How does an antibody hold a surface crowded with arginine and lysine? These side chains are flexible, charged at the tip and greasy along the stem, and burying them means replacing the water around them. That is the problem posed by this largely helical site on IlvM, the small subunit of bacterial acetolactate synthase II.

Target sequence: MIHSLKLTVQQRPEVIERVLRVTRHRGFTVTQMQMRMNDDTSLSLDMEVDSERAIELLSNQLNKLIDVTQCMVLLPLNLQQQKVHA

Starting antibody Fv: VH: QVQLVQSGAEVKKPGASVKVSCRASGYTFTDNDISWVRQAPGQGLEWMGWIHPDDGDADYSQKLQGRVTMTTDTSTNTVYMELRTLQSDDTAVYYCARESYSDSDDYYDEGLDVWGQGTTVTVSS VL: DVVMTQSPLSLPVTLGQPASISCRSSQSLLDSDGNNLLNWFQQGPGQSPRRLIYKGSNRDSGVPDRFSGSGSGTDFTLKISRVEAEDVGVYYCMQYLKYPYTFGGGTKVEIK

Predicted structure:
């Protein structure tokens, strides 16, 4: 199942690598990622991940990290694509 | 049997460094992070940082940033904690402790399950 | 950092009587799954800590059933239903929701 995450992280040399390592170690495959630097020098990271596991197993671990100030699980877009006509 | 065995007691002068080892056995060494925790005489427990043995990634409490380095040697299943520029208030018992998770499929956090026997580090002038 | 506050600091107990230790956190310890990320540890004299409880209420393997953990969110209790001589030592709570891990100040249990 595909999940979308939005992270805000403090800028340190190892932070992006650590996020990716945690993602892999928790059994999630990254299928898409975008990163940009914010005006306050923090980083915004948008990730799509694929796994049979519950997304909370990843998001709880990412929220645990010192440099991760926010990790949000976004609503799946496919709920918006469900037919509205029966 | 999961076991963490630490190196012996150390006596150091202010300004020196100490390197404590923690050898793991009874489980797959790279499956679990290791935290280091210290306890000053007559005081409580203070978390120092963690290390991920698979790739050596580590992070430390803000108080200790710049003075502590954690490393691993996967050929001997050993983690090391080095504390530099020692001062008298670094006198403590230093513990390594394994981070634990639920069964292999879910990996829910369960905190610190197995602790080493502790290493007394004394810093005296 | 999450502040952990234990009470009492010292707990003299008569053999065979119950003991109760309180731990409060400065913020909720619930993760997004509703798990309380709190350990209880026992540290006997001259010994390293031993895990008693994980997730606030789950007893670790090999821990006697006279130990029980309860509470949720910010308020947690460790209870010993009947204190035995081997239970003397210092008990610590620790949150593991977020780094840095933080401990309560400890509760020394003694036989009076």
């Amino acid at each position: 199942m595909i999940h979308s995450l939005k992270l805000t992280v403090q800028q340190r040399p190892e932070v992006i690598e650590r996020v990716l390592r945690v993602t892999r170690h928790r059994g999630f495959t990254v299928t898409q990622m975008q990163m940009r630097m914010n005006d306050d020098t923090s980083l915004s990271l948008d990730m799509e991940v694929d796994s049979e596991r519950a997304i909370e197993l990843l998001s709880n671990q990412l929220n645990k990290l010192i440099d991760v100030t926010q990790c949000m699980v976004l609503l799946p877009l496919n709920l918006q694509q469900q037919k509205v006509h029966a | 049997q999961v076991q963490l065995v630490q190196s012996g007691a150390e006596v150091k002068k202010p300004g020196a460094s100490v390197k404590v080892s923690c050898r793991a056995s009874g489980y797959t060494f790279t499956d679990n992070d290791i935290s280091w925790v210290r306890q000053a005489p007559g005081q409580g427990l203070e978390w120092m940082g963690w290390i991920h043995p698979d790739d050596g990634d580590a992070d430390y409490s803000q108080k200790l940033q710049g003075r502590v380095t954690m490393t691993t040697d996967t050929s001997t299943n050993t983690v090391y904690m080095e504390l530099r520029t020692l001062q008298s208030d670094d006198t403590a018992v230093y513990y390594c402790a394994r981070e634990s998770y639920s069964d292999s499929d879910d990996y829910y956090d369960e905190g610190l399950d197995v602790w080493g026997q502790g290493t007394t580090v004394t810093v005296s002038s | 950092d999450v502040v952990m506050t234990q009470s009492p600091l010292s707990l003299p107990v008569t053999l065979g009587q119950p003991a109760s230790i309180s731990c409060r956190s400065s913020q909720s310890l619930l993760d997004s799954d509703g798990n309380n990320l709190l350990n209880w540890f026992q540290q006997g004299p001259g010994q390293s800590p031993r895990r008693l409880i994980y997730k606030g209420s789950n007893r670790d393997s090999g821990v006697p059933d006279r130990f029980s953990g309860s509470g949720s969110g910010t308020d947690f209790t460790l209870k010993i239903s009947r204190v035995e001589a081997e239970d003397v030592g210092v008990y610590y709570c620790m949150q593991y929701l977020k780094y840095p891990y933080t401990f309560g100040g400890g509760t020394k249990v003694e036989i009076k």

Every structure and binding effect described here is computed, not measured. Numbering is sequential along each chain and follows no antibody scheme. Antibody residues are marked heavy or light, and unmarked residues belong to the target. Each step is compared with the baseline, the best design so far.

At the start, CDR-H2 faces target R12, R18 and R21, and CDR-H3 reaches R26, R53, L57, Q61 and K64. CDR-L1 lies against E56 and N60, while CDR-L3 follows the stretch from N63 to V68.

The first step combines H to E at heavy position 52 with Y to W at light position 99, and gives a large predicted loss. In the baseline, heavy H52 rests on R21, while light Y99 lies against K64 and I66. The variant cannot be placed reliably on the target, so neither edit can be singled out.

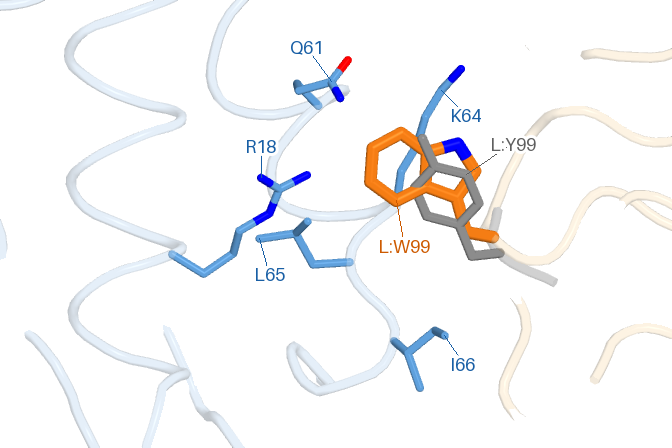
Light Y to W at position 99 near target K64, L65 and I66, with the old side chain gray, the new one orange and target residues blue. These views use one predicted model apiece and draw its polar contacts as dashes; a bond that most other predictions lack is treated as absent in the text.

H to D at heavy position 52 is predicted to be neutral, and the baseline stays. Packing against R21 gives way to a hydrogen bond with H25. Heavy D57 now leans on R21, and heavy E99 loses its salt bridge to K64, so gains and losses may roughly cancel.

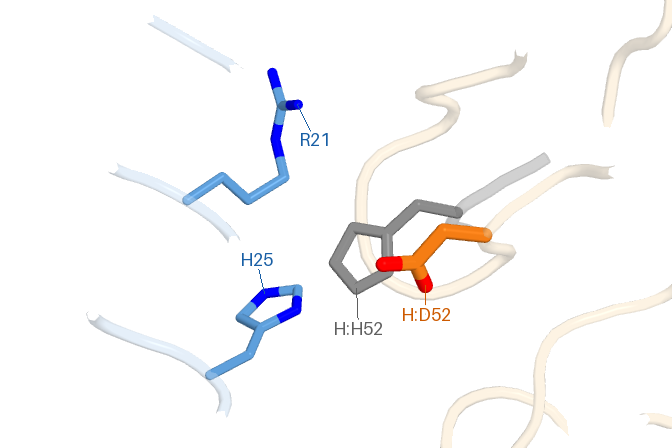
Heavy H to D at position 52, with target R21 and H25.

With D to T at heavy position 57, the antibody is predicted to bind much more weakly. Aspartate forms salt bridges with R18 and R21, whereas threonine merely rests against R18. Heavy D55 also loses its bridge to R21, suggesting that these CDR-H2 acids work as a network.

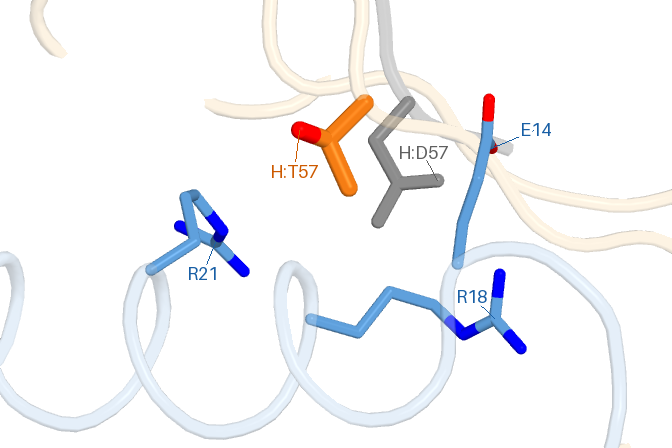
Heavy D to T at position 57, with target E14, R18 and R21.

D to K at heavy position 57, together with A to Q at heavy position 58, is predicted to be strongly deleterious. The original pair supplies those salt bridges and a backbone hydrogen bond to R18. No dependable arrangement emerges for the variant. Repulsion between lysine and the arginines is plausible, though the glutamine may contribute.

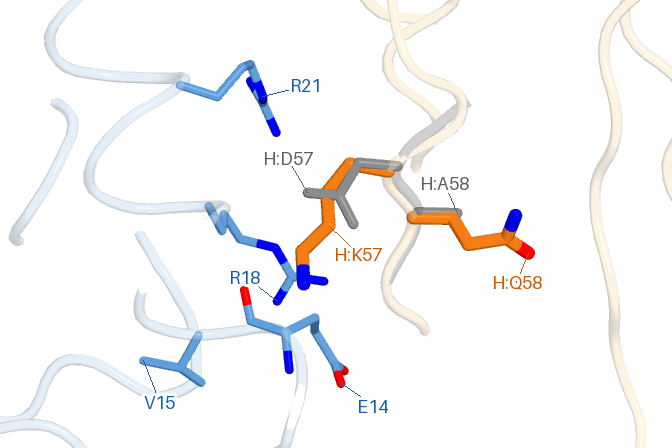
Heavy D to K at position 57 and A to Q at position 58, laid onto the baseline pose beside target R18 and R21.

D to L at heavy position 59 brings a large predicted loss. The aspartate bridges to R12 and R18, despite lying near the like charges of E14 and D67. Leucine's contacts are uncertain because the variant has no reliable placement, but the salt bridges appear to outweigh that repulsion.

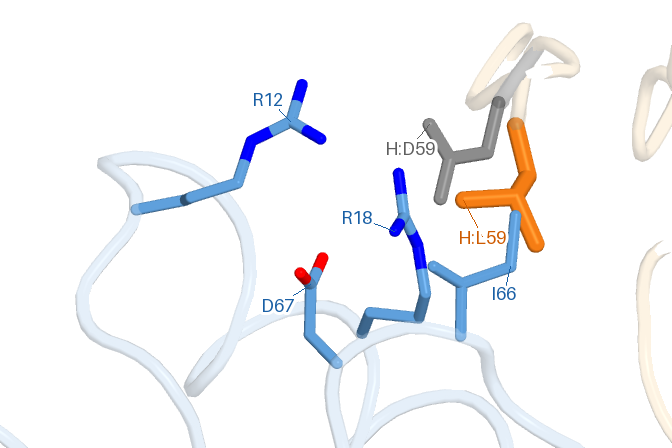
Heavy D to L at position 59, laid onto the baseline pose beside target R12, R18, I66 and D67.

The next step pairs Y to G at heavy position 107 with D to Q at light position 31, and is predicted to bind more tightly. Glycine keeps the CDR-H3 backbone hydrogen bond to R26, which needs no side chain. In CDR-L1, glutamine still lies against N60 and adds a hydrogen bond to it. Light S32 gives up its bonds to N60, and light D33 no longer sits close to the charge of E56. Amide pairing and reduced repulsion may help, but the credit cannot be divided. Both edits enter the baseline.

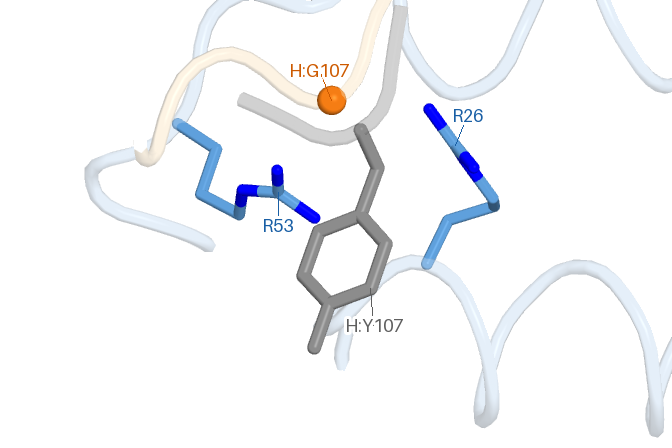
Heavy Y to G at position 107, with target R26 and R53.

Y to R at heavy position 101 plus P to I at light position 100 produces a large predicted loss. The tyrosine only grazes R26 and Q61, and the arginine only R26. Both light side chains just brush I66, though heavy W47 loses its packing there. These contacts explain little; added positive charge or the loss of proline's rigidity could be responsible.

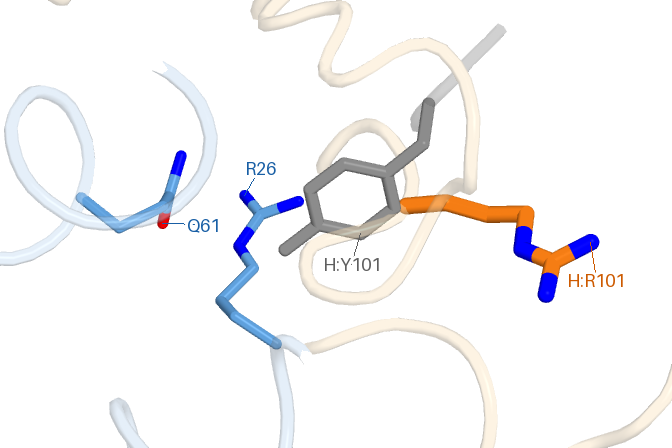
Heavy Y to R at position 101, with target R26 and Q61.

D to L at heavy position 57 is predicted to be deleterious. Leucine lies against E14, E17 and R21 but cannot form the aspartate's salt bridges, and heavy D55 loses its own. New bridges from heavy D33 to R21 and heavy D54 to R24 apparently compensate only in part.

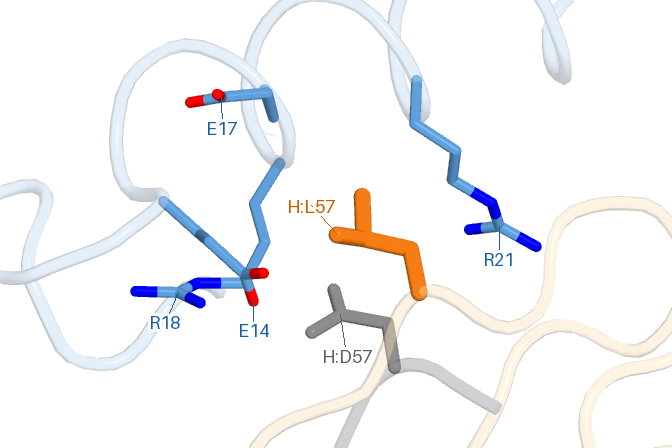
Heavy D to L at position 57, with target E14, E17, R18 and R21.

L to Q at light position 97 yields a predicted gain and is carried forward. Either side chain at this CDR-L3 position scarcely reaches K64. Elsewhere, heavy Y101 settles against R26 and light D33 engages E56 and N60, while heavy D105 loses its backbone bond to R53. The benefit may be indirect, since the local contacts do not explain it.

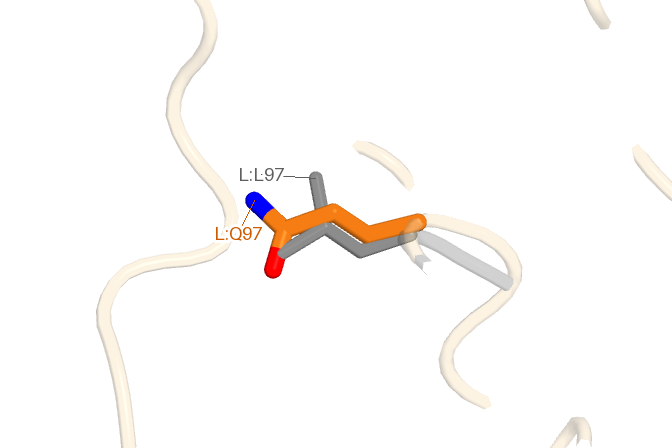
Light L to Q at position 97, with no target residue near enough to draw.

After Y to W at light position 96, the design is predicted to bind more weakly. Both rings only skim K64. Heavy Y101 shifts from R26 to H25, heavy D109 gains a bridge to R26, and light Y99 meets L65. The larger ring may disturb its neighbours, but no clear cause stands out.

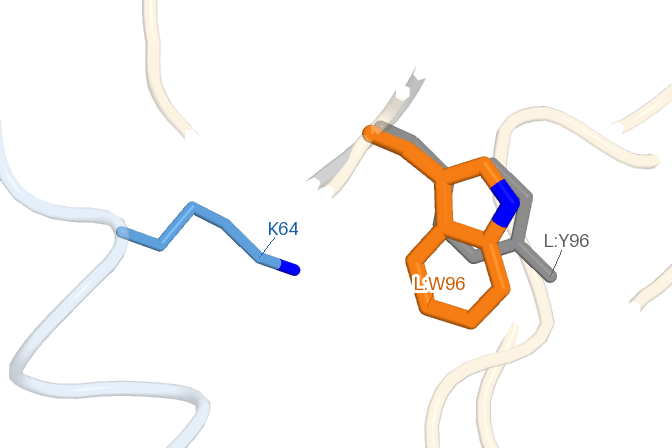
Light Y to W at position 96, with target K64.

W to L at heavy position 50 is a predicted loss. Tryptophan lies against R18, whereas leucine makes no lasting contact with the target, and heavy D59 stops packing on R18 too. A broad aromatic face suits arginine's flat, charged end, and leucine probably cannot stand in for it.

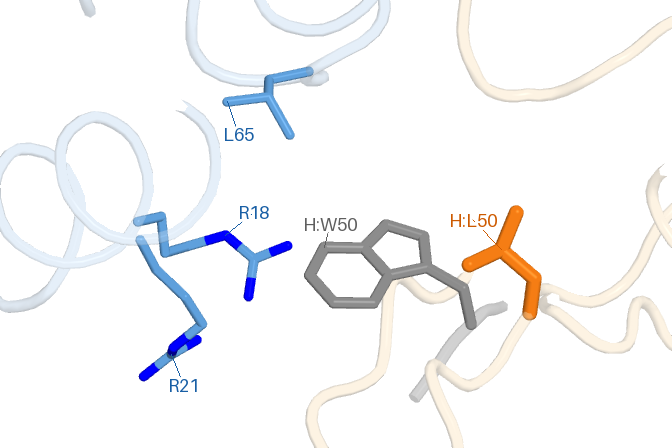
Heavy W to L at position 50, with target R18, R21 and L65.

D to M at heavy position 31 leaves predicted binding about unchanged and is not kept. This CDR-H1 aspartate hardly reaches H25, and methionine finds no steady partner, as fits a position on the rim of the interface.

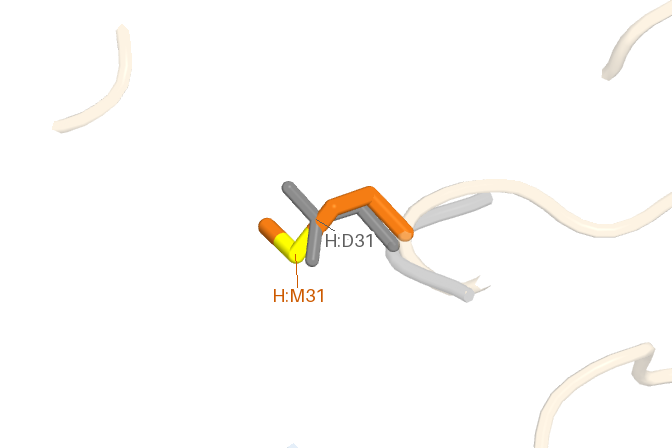
Heavy D to M at position 31, with no target residue near enough to draw.

A to R at heavy position 58 with Y to I at light position 99 is predicted to be strongly deleterious. The backbone bond from heavy position 58 to R18 disappears, as does the packing of heavy W50 and heavy D59 on R18. Isoleucine keeps the backbone bond to K64 and the contact with I66, but no longer packs against K64. Either disruption could matter.

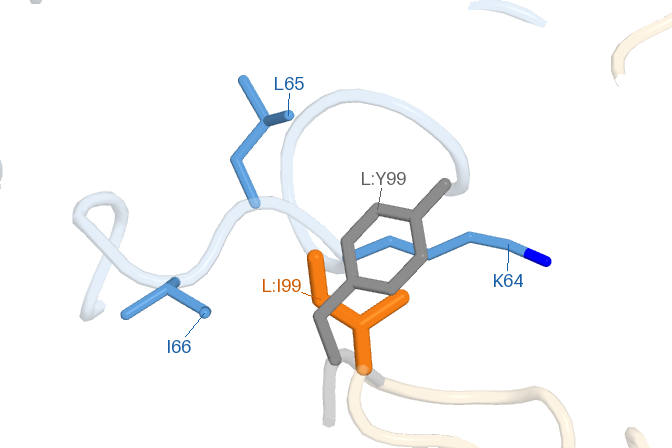
Light Y to I at position 99, with target K64, L65 and I66.

Combining D to M at heavy position 31 with D to E at heavy position 57 gives a predicted loss. Methionine again finds no partner and is neutral alone, which points to the glutamate. It keeps the bridges to R18 and R21 and presses against both, while heavy H52 loses its packing on R21. Length therefore seems to matter alongside charge.

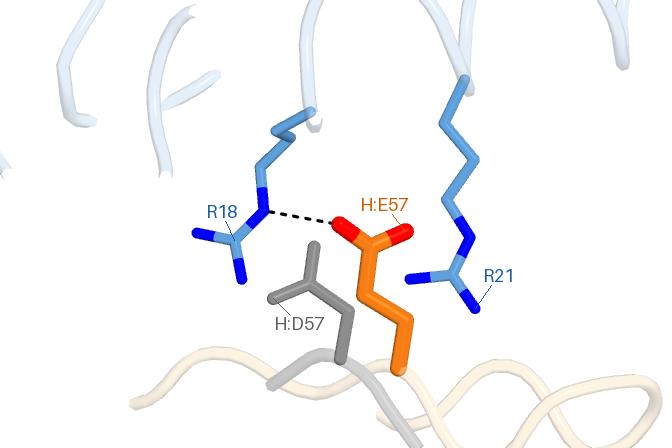
Heavy D to E at position 57, with target R18 and R21.

With D to S at heavy position 109, the antibody is predicted to bind more weakly. This CDR-H3 aspartate has a hydrogen bond to Q61 and a salt bridge to K64, while serine offers only a hydrogen bond to K64. Heavy E99 picks up a bridge to that lysine, apparently without making up the difference.

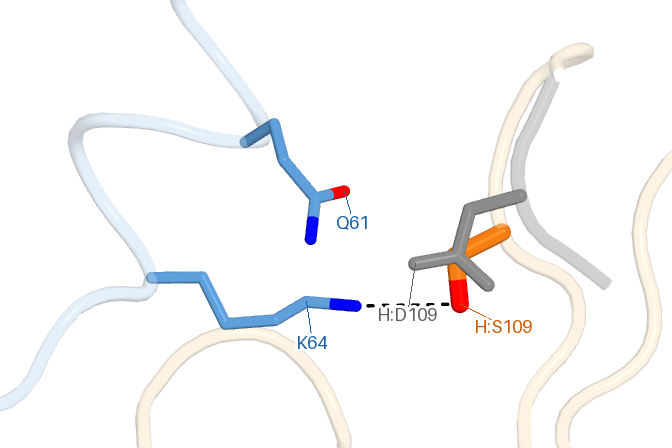
Heavy D to S at position 109, with target Q61 and K64.

H to L at heavy position 52 alongside G to Y at heavy position 107 is predicted to be deleterious. Leucine stays against R21 but loses the contact with H25 that histidine makes in this baseline. The restored tyrosine leans on R53, and the backbone bond to R26 is gone. The two effects cannot be separated.

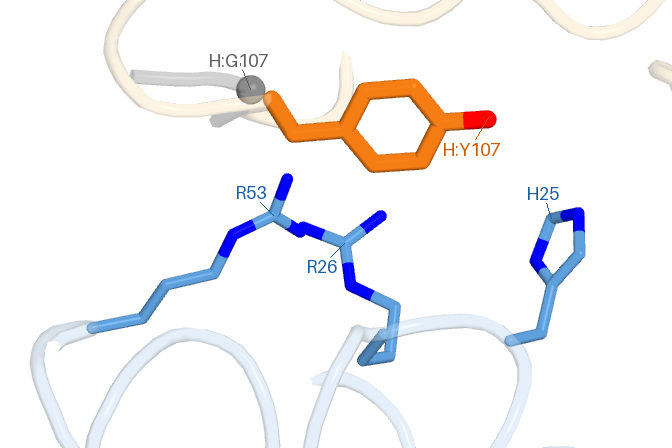
Heavy G to Y at position 107, with target H25, R26 and R53.

The best design carries Y to G at heavy position 107, D to Q at light position 31 and L to Q at light position 97. It is predicted to bind much more tightly than the start, with a confidently modelled interface.

Final sequence: VH: QVQLVQSGAEVKKPGASVKVSCRASGYTFTDNDISWVRQAPGQGLEWMGWIHPDDGDADYSQKLQGRVTMTTDTSTNTVYMELRTLQSDDTAVYYCARESYSDSDDGYDEGLDVWGQGTTVTVSS VL: DVVMTQSPLSLPVTLGQPASISCRSSQSLLQSDGNNLLNWFQQGPGQSPRRLIYKGSNRDSGVPDRFSGSGSGTDFTLKISRVEAEDVGVYYCMQYQKYPYTFGGGTKVEIK

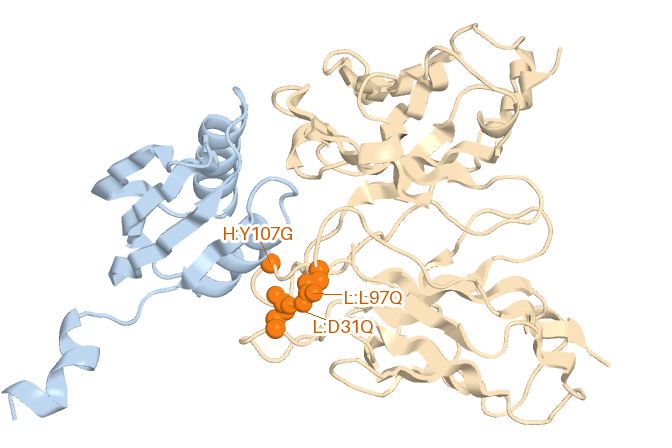
The final complex, with the target pale blue, the antibody pale orange and side chains that differ from the start as orange spheres.

The predictions favor a binder that meets this target's positive charges with short acids and aromatic rings. Around R12, R18 and R21, that means aspartate at heavy positions 57 and 59 and tryptophan at heavy position 50, while heavy position 52 accepts histidine or aspartate. Around K64 and Q61, it means aspartate at heavy position 109. Heavy D55, heavy Y108, light K98, light Y99 and light Y101 also carry the modelled interface, though none is tested alone.

At the edges, the predictions favor glutamine at light position 97, and glutamine at light position 31 together with glycine at heavy position 107. They disfavor neutralizing the tested salt-bridging aspartates, lengthening heavy D57, shrinking heavy W50 or enlarging light Y96. New positive charges near the target's arginines also look best avoided, although that evidence comes only from paired edits.